# A nanobody against an elongation factor Tu-type domain

A histidine on a loop of the target, an elongation factor Tu-type domain-containing protein, is where CDR2 and CDR3 of the starting nanobody converge. Beside it, strands present valine, leucine and alanine side chains among lysines and glutamates. All structures and binding effects here come from computation, not experiment.

Target: MVRILGRKRHKGEIIASRYPVGKFRVEKVLKVAFREVLVGEVLEGIIYPGYKLKGSSVGVIRAIEREHRKVDFAVAGDKVAIMMESPTKAEEGQILEVYQS

Starting nanobody: QVQLQESGGGLVQAGGSLRLSCAASGRTFSRLPMGWYRQAPGKEREFVATIFVDGITKYADSVKGRFTISRDNAKNTVYLQMNSLKPEDTAVYYCAASKFDLALVANNEKLYDYWGQGTQVTVSS

Folding the sequences together gives this model.
């Protein structure tokens, strides 16, 4: 416990919800300022900062860009960049489930 | 799909002006952000300018105040007006289009899906 508390790393993210609330198709994966950025299309649902994307790891959404502006949410059909607080380790072409919590 | 063809390159004296054109074919031209990149010999390709779908523009610091990007959707054409040219502006200039209307395209050429073949601009001192 004490050695874990001494590390300067984020705790692993988990999914608490039983069901996804959306789907996001990853078309490009970038690194910007050491953060994973997923570029692609929202296929289903509505996504907000704070929601989670399930890749090889569970990532928390930090910010969303649409139409060259930071936005508070995105809906199905939107082409967006999603800046991740923690990485999903997603690959191009993957469809990620979106979870509220 | 989108096909892009640049024109208007050539030799010009320092301090002179040149206008590049990029003709696009394809049904979605007006819904794509468009940009210009350039590559000097021995250097990596670098961002020059972007015009977004809503007409907002963004420029590299090295060209601000001298270059102007514009578009004419009726002609499916994007322009780069280059004024006060310097020898450092010598490069092959590429027109590009992205499927993503994102500010990130200015710093991430990976986001541009369609590229022209390039046009040479040479600025003599």
């Amino acid at each position: 416990m004490v050695r874990i508390l001494g590390r300067k790393r984020h705790k692993g993210e988990i999914i608490a919800s039983r069901y996804p609330v959306g789907k996001f198709r990853v078309e490009k994966v970038l690194k910007v300022a050491f953060r994973e950025v997923l570029v692609g299309e929202v296929l289903e649902g509505i996504i907000y900062p704070g929601y989670k994307l399930k890749g090889s790891s569970v990532g928390v959404i930090r910010a969303i860009e649409r139409e060259h502006r930071k936005v508070d949410f995105a809906v199905a059909g939107d082409k967006v960049a999603i800046m991740m607080e923690s990485p999903t380790k997603a690959e191009e072409g993957q469809i990620l489930e979106v979870y509220q919590s | 799909q989108v096909q892009l063809q640049e024109s208007g390159g050539g030799l010009v004296q320092a301090g002179g002006s040149l206008r590049l054109s990029c003709a696009a074919s394809g049904r979605t031209f007006s819904r794509l952000p468009m940009g210009w990149y350039r590559q000097a010999p021995g250097k990596e390709r670098e961002f020059v300018a972007t015009i977004f779908v809503d007409g907002i523009t963004k420029y590299a610091d090295s060209v601000k105040g001298r270059f102007t990007i514009s578009r004419d959707n009726a002609k499916n054409t994007v322009y780069l007006q280059m004024n006060s040219l310097k020898p450092e502006d010598t490069a092959v200039y590429y027109c590009a289009a992205s499927k993503f209307d994102l500010a990130l395209v200015a710093n991430n050429e990976k986001l541009y899906d369609y590229w022209g073949q390039g046009t040479q601009v040479t600025v003599s001192s």

Numbering is sequential along each chain and follows no antibody scheme. Every substitution is in the nanobody, and each variant is compared with the template, the best design so far.

## D to L at position 101, D to N at position 113

In CDR3, D101 pairs its backbone with target E67 and the loop histidine, H68, while D113 forms a salt bridge with target K28. The variant ranks far worse. It cannot be placed reliably on the target, so contacts cannot tell us which substitution is responsible.

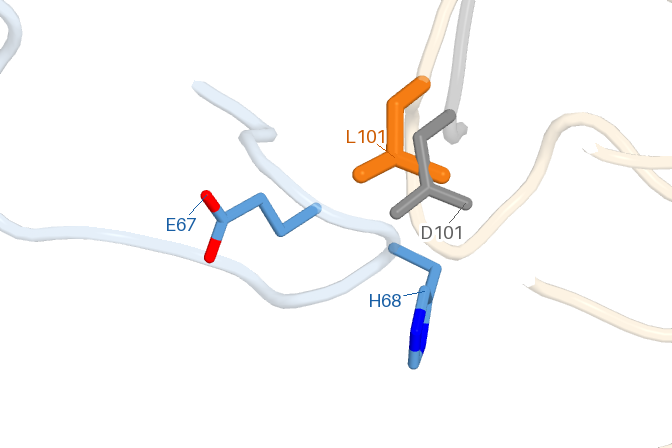
D to L at position 101, overlaid on the template's pose, with the old side chain gray, the new one orange and target E67 and H68 blue. Here and below, any dashes link polar atoms that lie close in one sampled model; the text follows the consensus of the predictions, so the two can differ.

## I to G at position 56

I56 in CDR2 rests against target H68. Computed binding is essentially unchanged, and the template stays. Glycine makes no lasting contact, which suggests that the isoleucine contributes little.

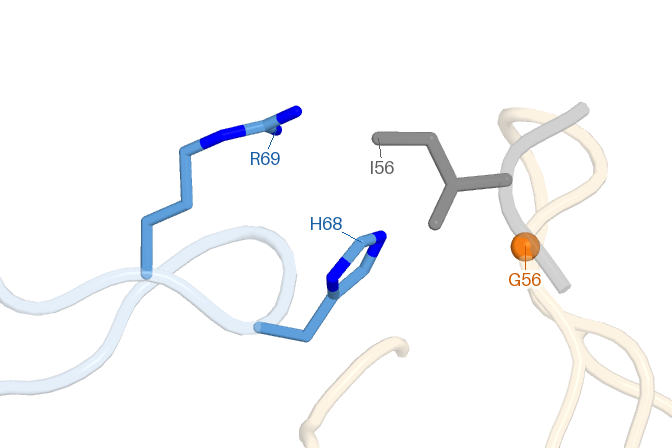
I to G at position 56, with target H68 and R69.

## F to Y at position 52

F52, also in CDR2, lies against target H68. The variant ranks about level and is not kept. Tyrosine preserves the contact, and its hydroxyl apparently adds nothing useful.

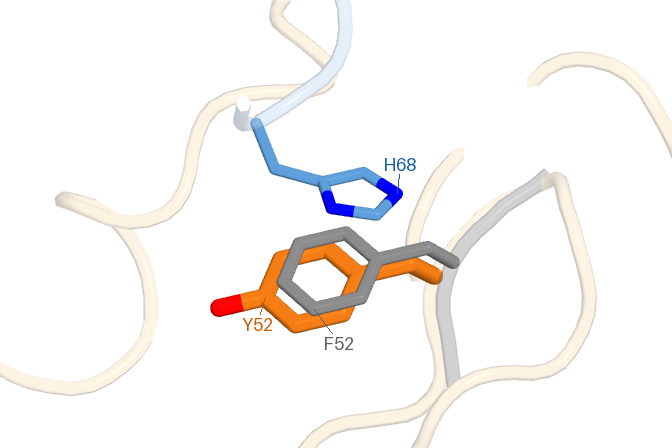
F to Y at position 52, beside target H68.

## F to W at position 100, L to D at position 102

These CDR3 residues cover the target's strands: F100 touches E27, K28, V39, G40 and K79, and L102 touches V39, E65, V80 and A81. Predicted affinity falls sharply, and no dependable binding mode emerges. Aspartate would bring a charge onto nonpolar surface near E65, and tryptophan may be too large, but their effects cannot be separated.

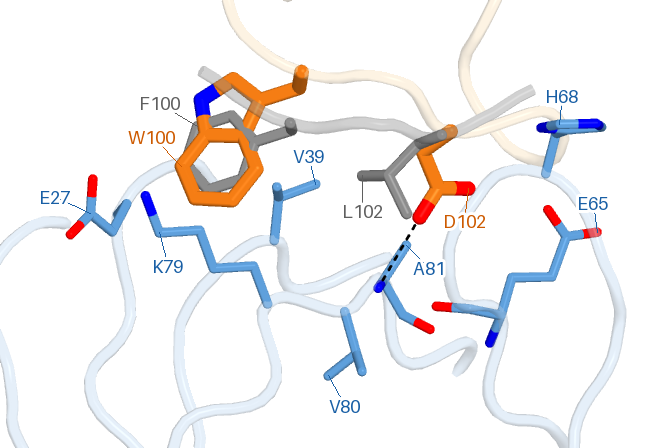
F to W at position 100 and L to D at position 102, with target E27, V39, E65, K79 and neighbours.

## D to K at position 54, K to W at position 110

D54 in CDR2 hydrogen-bonds to target H68 and pairs with R69. K110 in CDR3 hydrogen-bonds to target K28 and V29, leans on L30 and forms a salt bridge with E92. Computed binding holds steady, and the template is unchanged.

K54 only grazes the target loop, and W110 retains just the backbone bond to K28. Meanwhile, binder L104 gains contact with target V37 and M83 and a backbone bond to E65, which may offset the losses.

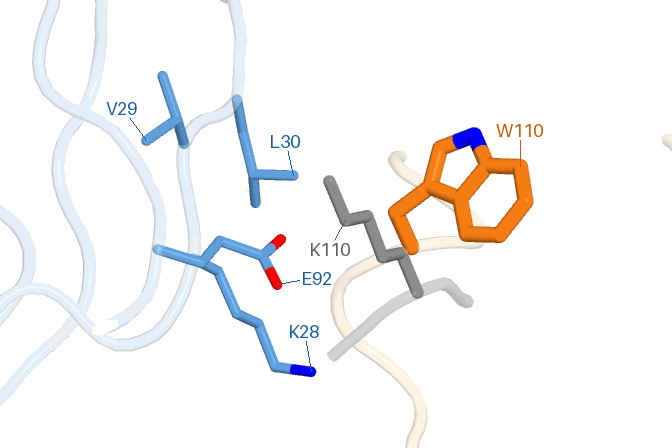
K to W at position 110, with target K28, V29, L30 and E92.

## I to G at position 56, N to Y at position 108

I56 touches target H68, and N108 in CDR3 touches target L30. Predicted affinity rises, and this variant becomes the template.

G56 again has no stable partner. Y108 spans target L30 and V32 and hydrogen-bonds to the backbone of K31. Since the glycine alone was neutral, tyrosine probably supplies the gain, its ring covering nonpolar strand surface that asparagine is too small and polar to exploit.

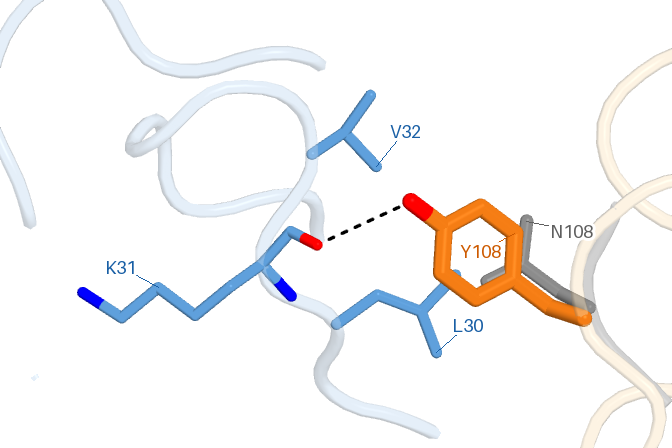
N to Y at position 108, with target L30, K31 and V32.

## L to I at position 111

L111 in CDR3 sits against target K28, L30 and V39. The substitution is predicted to improve binding and is carried forward.

I111 touches only V39, while binder D54 and D101 engage target H68 more closely. The hydrogen bonds from D101 to target E67 and from Y108 to target K31 disappear. Branching nearer the backbone may settle CDR3 differently, though this mixed exchange does not clearly explain the gain.

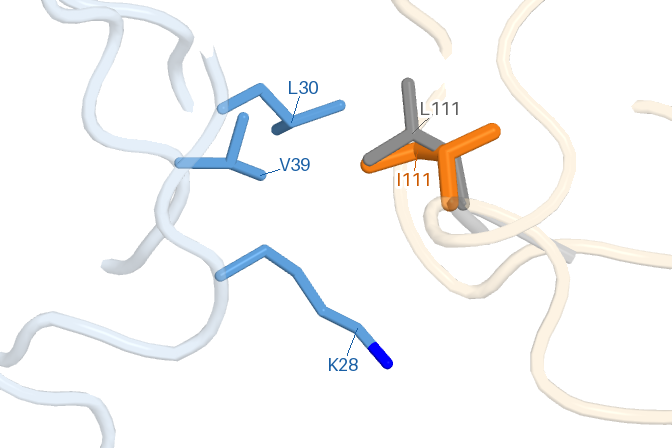
L to I at position 111, with target K28, L30 and V39.

## D to T at position 54, F to E at position 100

D54 holds target H68 and R69, and F100 lies among target E27, K28, V39, G40 and K79. Computed binding goes down steeply.

T54 scarcely reaches H68. E100 still touches V39 but puts its negative charge near E27. An earlier variant tolerated losing D54, so repulsion and the missing ring at 100 are the likelier causes, although neither substitution is isolated here.

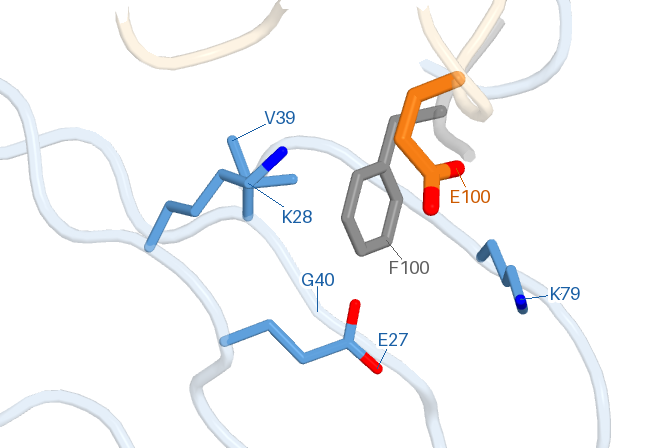
F to E at position 100, with target E27, K28, V39, G40 and K79.

## A to P at position 103

A103 in CDR3 touches target H68 and bonds through its backbone to E65. This variant ranks much worse.

Proline keeps the H68 contact but has no amide hydrogen to donate, and the E65 bond is gone. Binder D101, L102 and L104 also lose contact with target E67, V39 and V37, respectively, suggesting that the rigid ring disturbs the whole stretch.

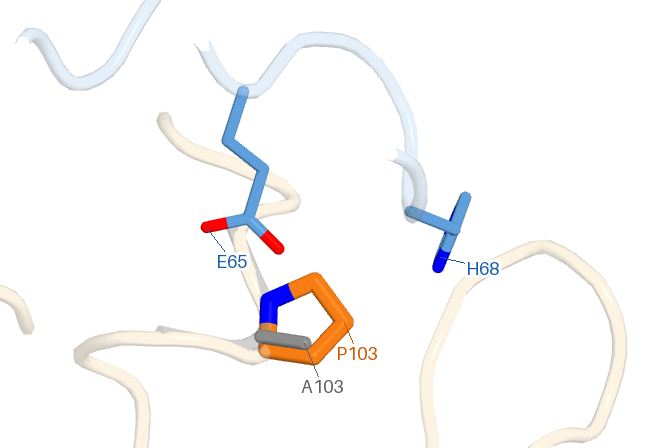
A to P at position 103, with target E65 and H68.

## D to Y at position 54, F to L at position 100

D54 engages target H68 and R69, while F100 covers the patch around target V39 and G40. Together the substitutions are predicted to impair binding severely.

Y54 rests on H68 without the polar bonds, L100 reaches only target K79, and binder D113 loses its salt bridge to target K28. Hydrophobicity alone may be insufficient at 100, though the change at 54 could share the blame.

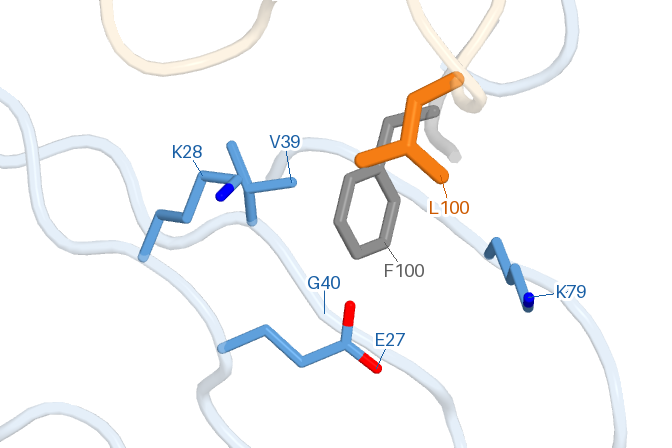
F to L at position 100, with target E27, K28, V39, G40 and K79.

## F to I at position 52, A to V at position 103

F52 and A103 both touch target H68, and A103 also bonds to target E65. Predicted affinity falls a long way.

V103 keeps alanine's contacts, but I52 and binder D54 disengage from H68, and binder L102 loses target V80. Removing a ring and adding a branched side chain may spoil the fit around the histidine, and either could dominate.

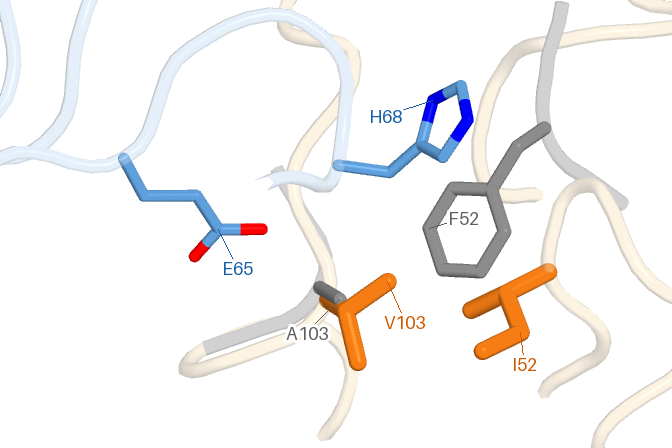
F to I at position 52 and A to V at position 103, with target E65 and H68.

## P to A at position 33

P33 in CDR1 makes no persistent contact with the target. Computed binding goes up, giving a new template.

A33 also stays off the target, so the effect is presumably indirect, perhaps through a freer backbone that lets CDR3 adjust. Binder K99 and V105 gain contact with target K79 and V39, respectively, while I111 leaves V39 and D101 sits less snugly against target H68.

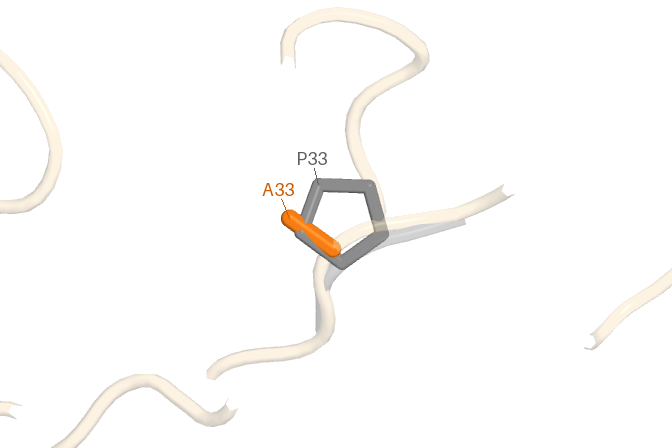
P to A at position 33, with no target residue near enough to show.

## F to S at position 52, L to Y at position 102

F52 meets target H68, and L102 sits among target V39, E65, V80 and A81. The variant ranks worse.

Y102 retains those contacts and adds hydrogen bonds to the backbone of target K79 and V80. S52 still touches H68, but binder D54 loses its hold on H68 and R69. The loosening of CDR2 may outweigh whatever tyrosine offers, though the individual effects are unresolved.

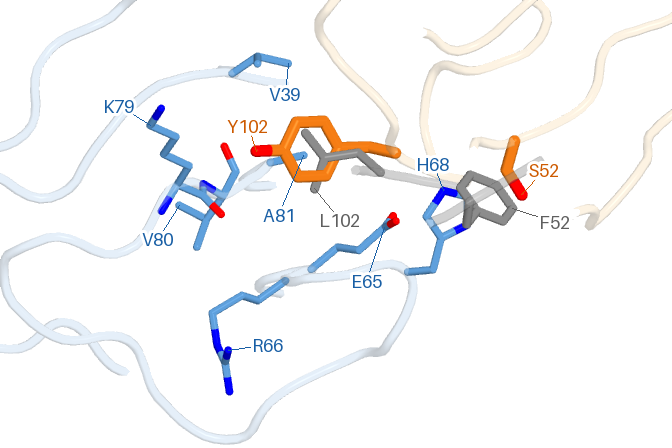
F to S at position 52 and L to Y at position 102, with target V39, E65, H68, K79, V80 and neighbours.

## F to D at position 100

F100 lies over target V39 and G40, bordered by E27, K28 and K79. With this substitution alone, predicted affinity drops sharply.

D100 touches V39 and forms a salt bridge with K28, but sits near the like charge of E27, which loses its pairing with binder K99. A new ion pair apparently cannot replace the ring, consistent with the poor ranking of every variant lacking F100.

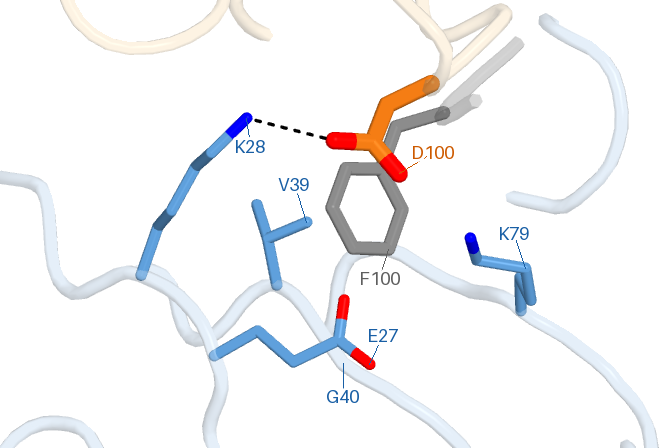
F to D at position 100, with target E27, K28, V39, G40 and K79.

## V to F at position 105

V105 in CDR3 contacts target L30 and V39. The variant ranks far below the template.

F105 spreads across target L30, V32, V37, A81 and M83, yet leaves V39, while binder L102 loses target V80 and L104 loses V37. The ring probably crowds its neighbours out of their seats, so touching more surface need not mean fitting better.

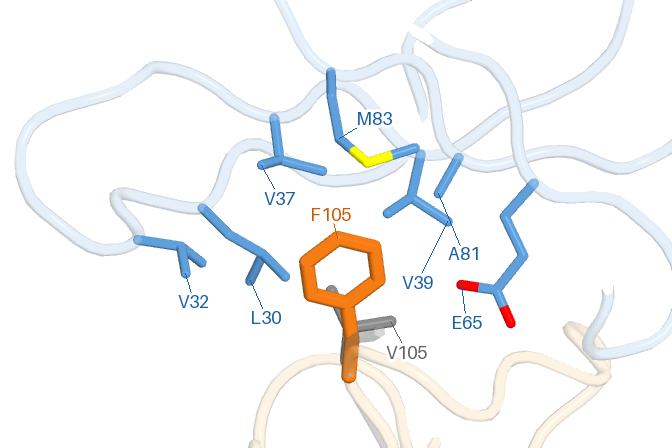
V to F at position 105, with target L30, V32, V37, V39, E65, A81 and M83.

## K to R at position 110

K110 engages target K28, V29, L30 and E92. Predicted affinity hardly moves, and lysine stays. Arginine reproduces these interactions, as one might expect of another long, positive side chain, although binder F100 loses contact with K28.

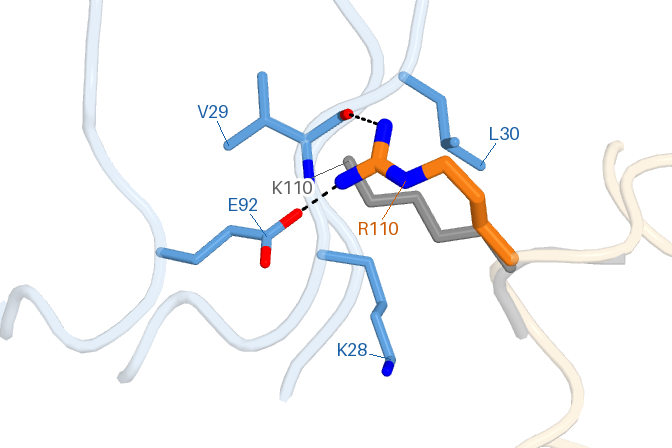
K to R at position 110, with target K28, V29, L30 and E92.

## The resulting design and the target's preferences

The best design carries P to A at position 33, I to G at position 56, N to Y at position 108 and L to I at position 111. It ranks far better than the start, and its interface is predicted with confidence.

Final nanobody: QVQLQESGGGLVQAGGSLRLSCAASGRTFSRLAMGWYRQAPGKEREFVATIFVDGGTKYADSVKGRFTISRDNAKNTVYLQMNSLKPEDTAVYYCAASKFDLALVANYEKIYDYWGQGTQVTVSS

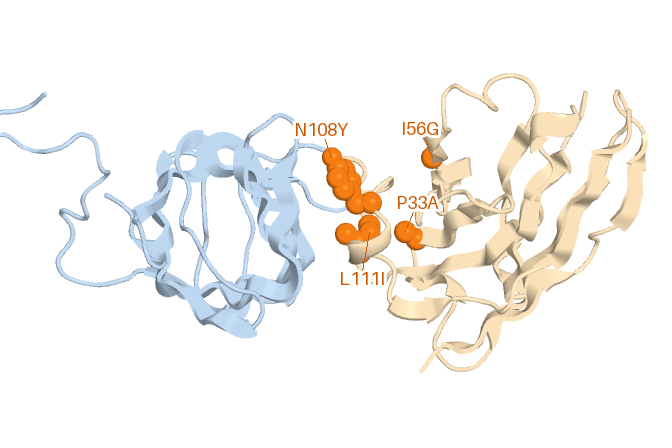
The final complex, with the target pale blue, the nanobody pale orange and the substituted side chains as orange spheres.

The predictions favor an interface carried by CDR3, with phenylalanine at 100, aliphatic side chains at 102, 104 and 105 against the target's strands, and tyrosine at 108 over target L30 and V32. Alanine suits 103, within a stretch whose backbone bonds to target E65 and H68. Alanine at 33 and isoleucine at 111 seem to help indirectly.

Around this core, binder D54, K99, K110 and D113 pair with target R69, E27, E92 and K28, respectively, although the charges at 54 and 110 can be changed together with little predicted effect. Position 52 accepts phenylalanine or tyrosine against target H68, and 56 needs no side chain.

The predictions disfavor an acidic residue at 100, proline at 103 and a bulky ring at 105. Evidence from paired substitutions also argues, less firmly, against other replacements of F100, a charge at 102 and removal of the ring at 52.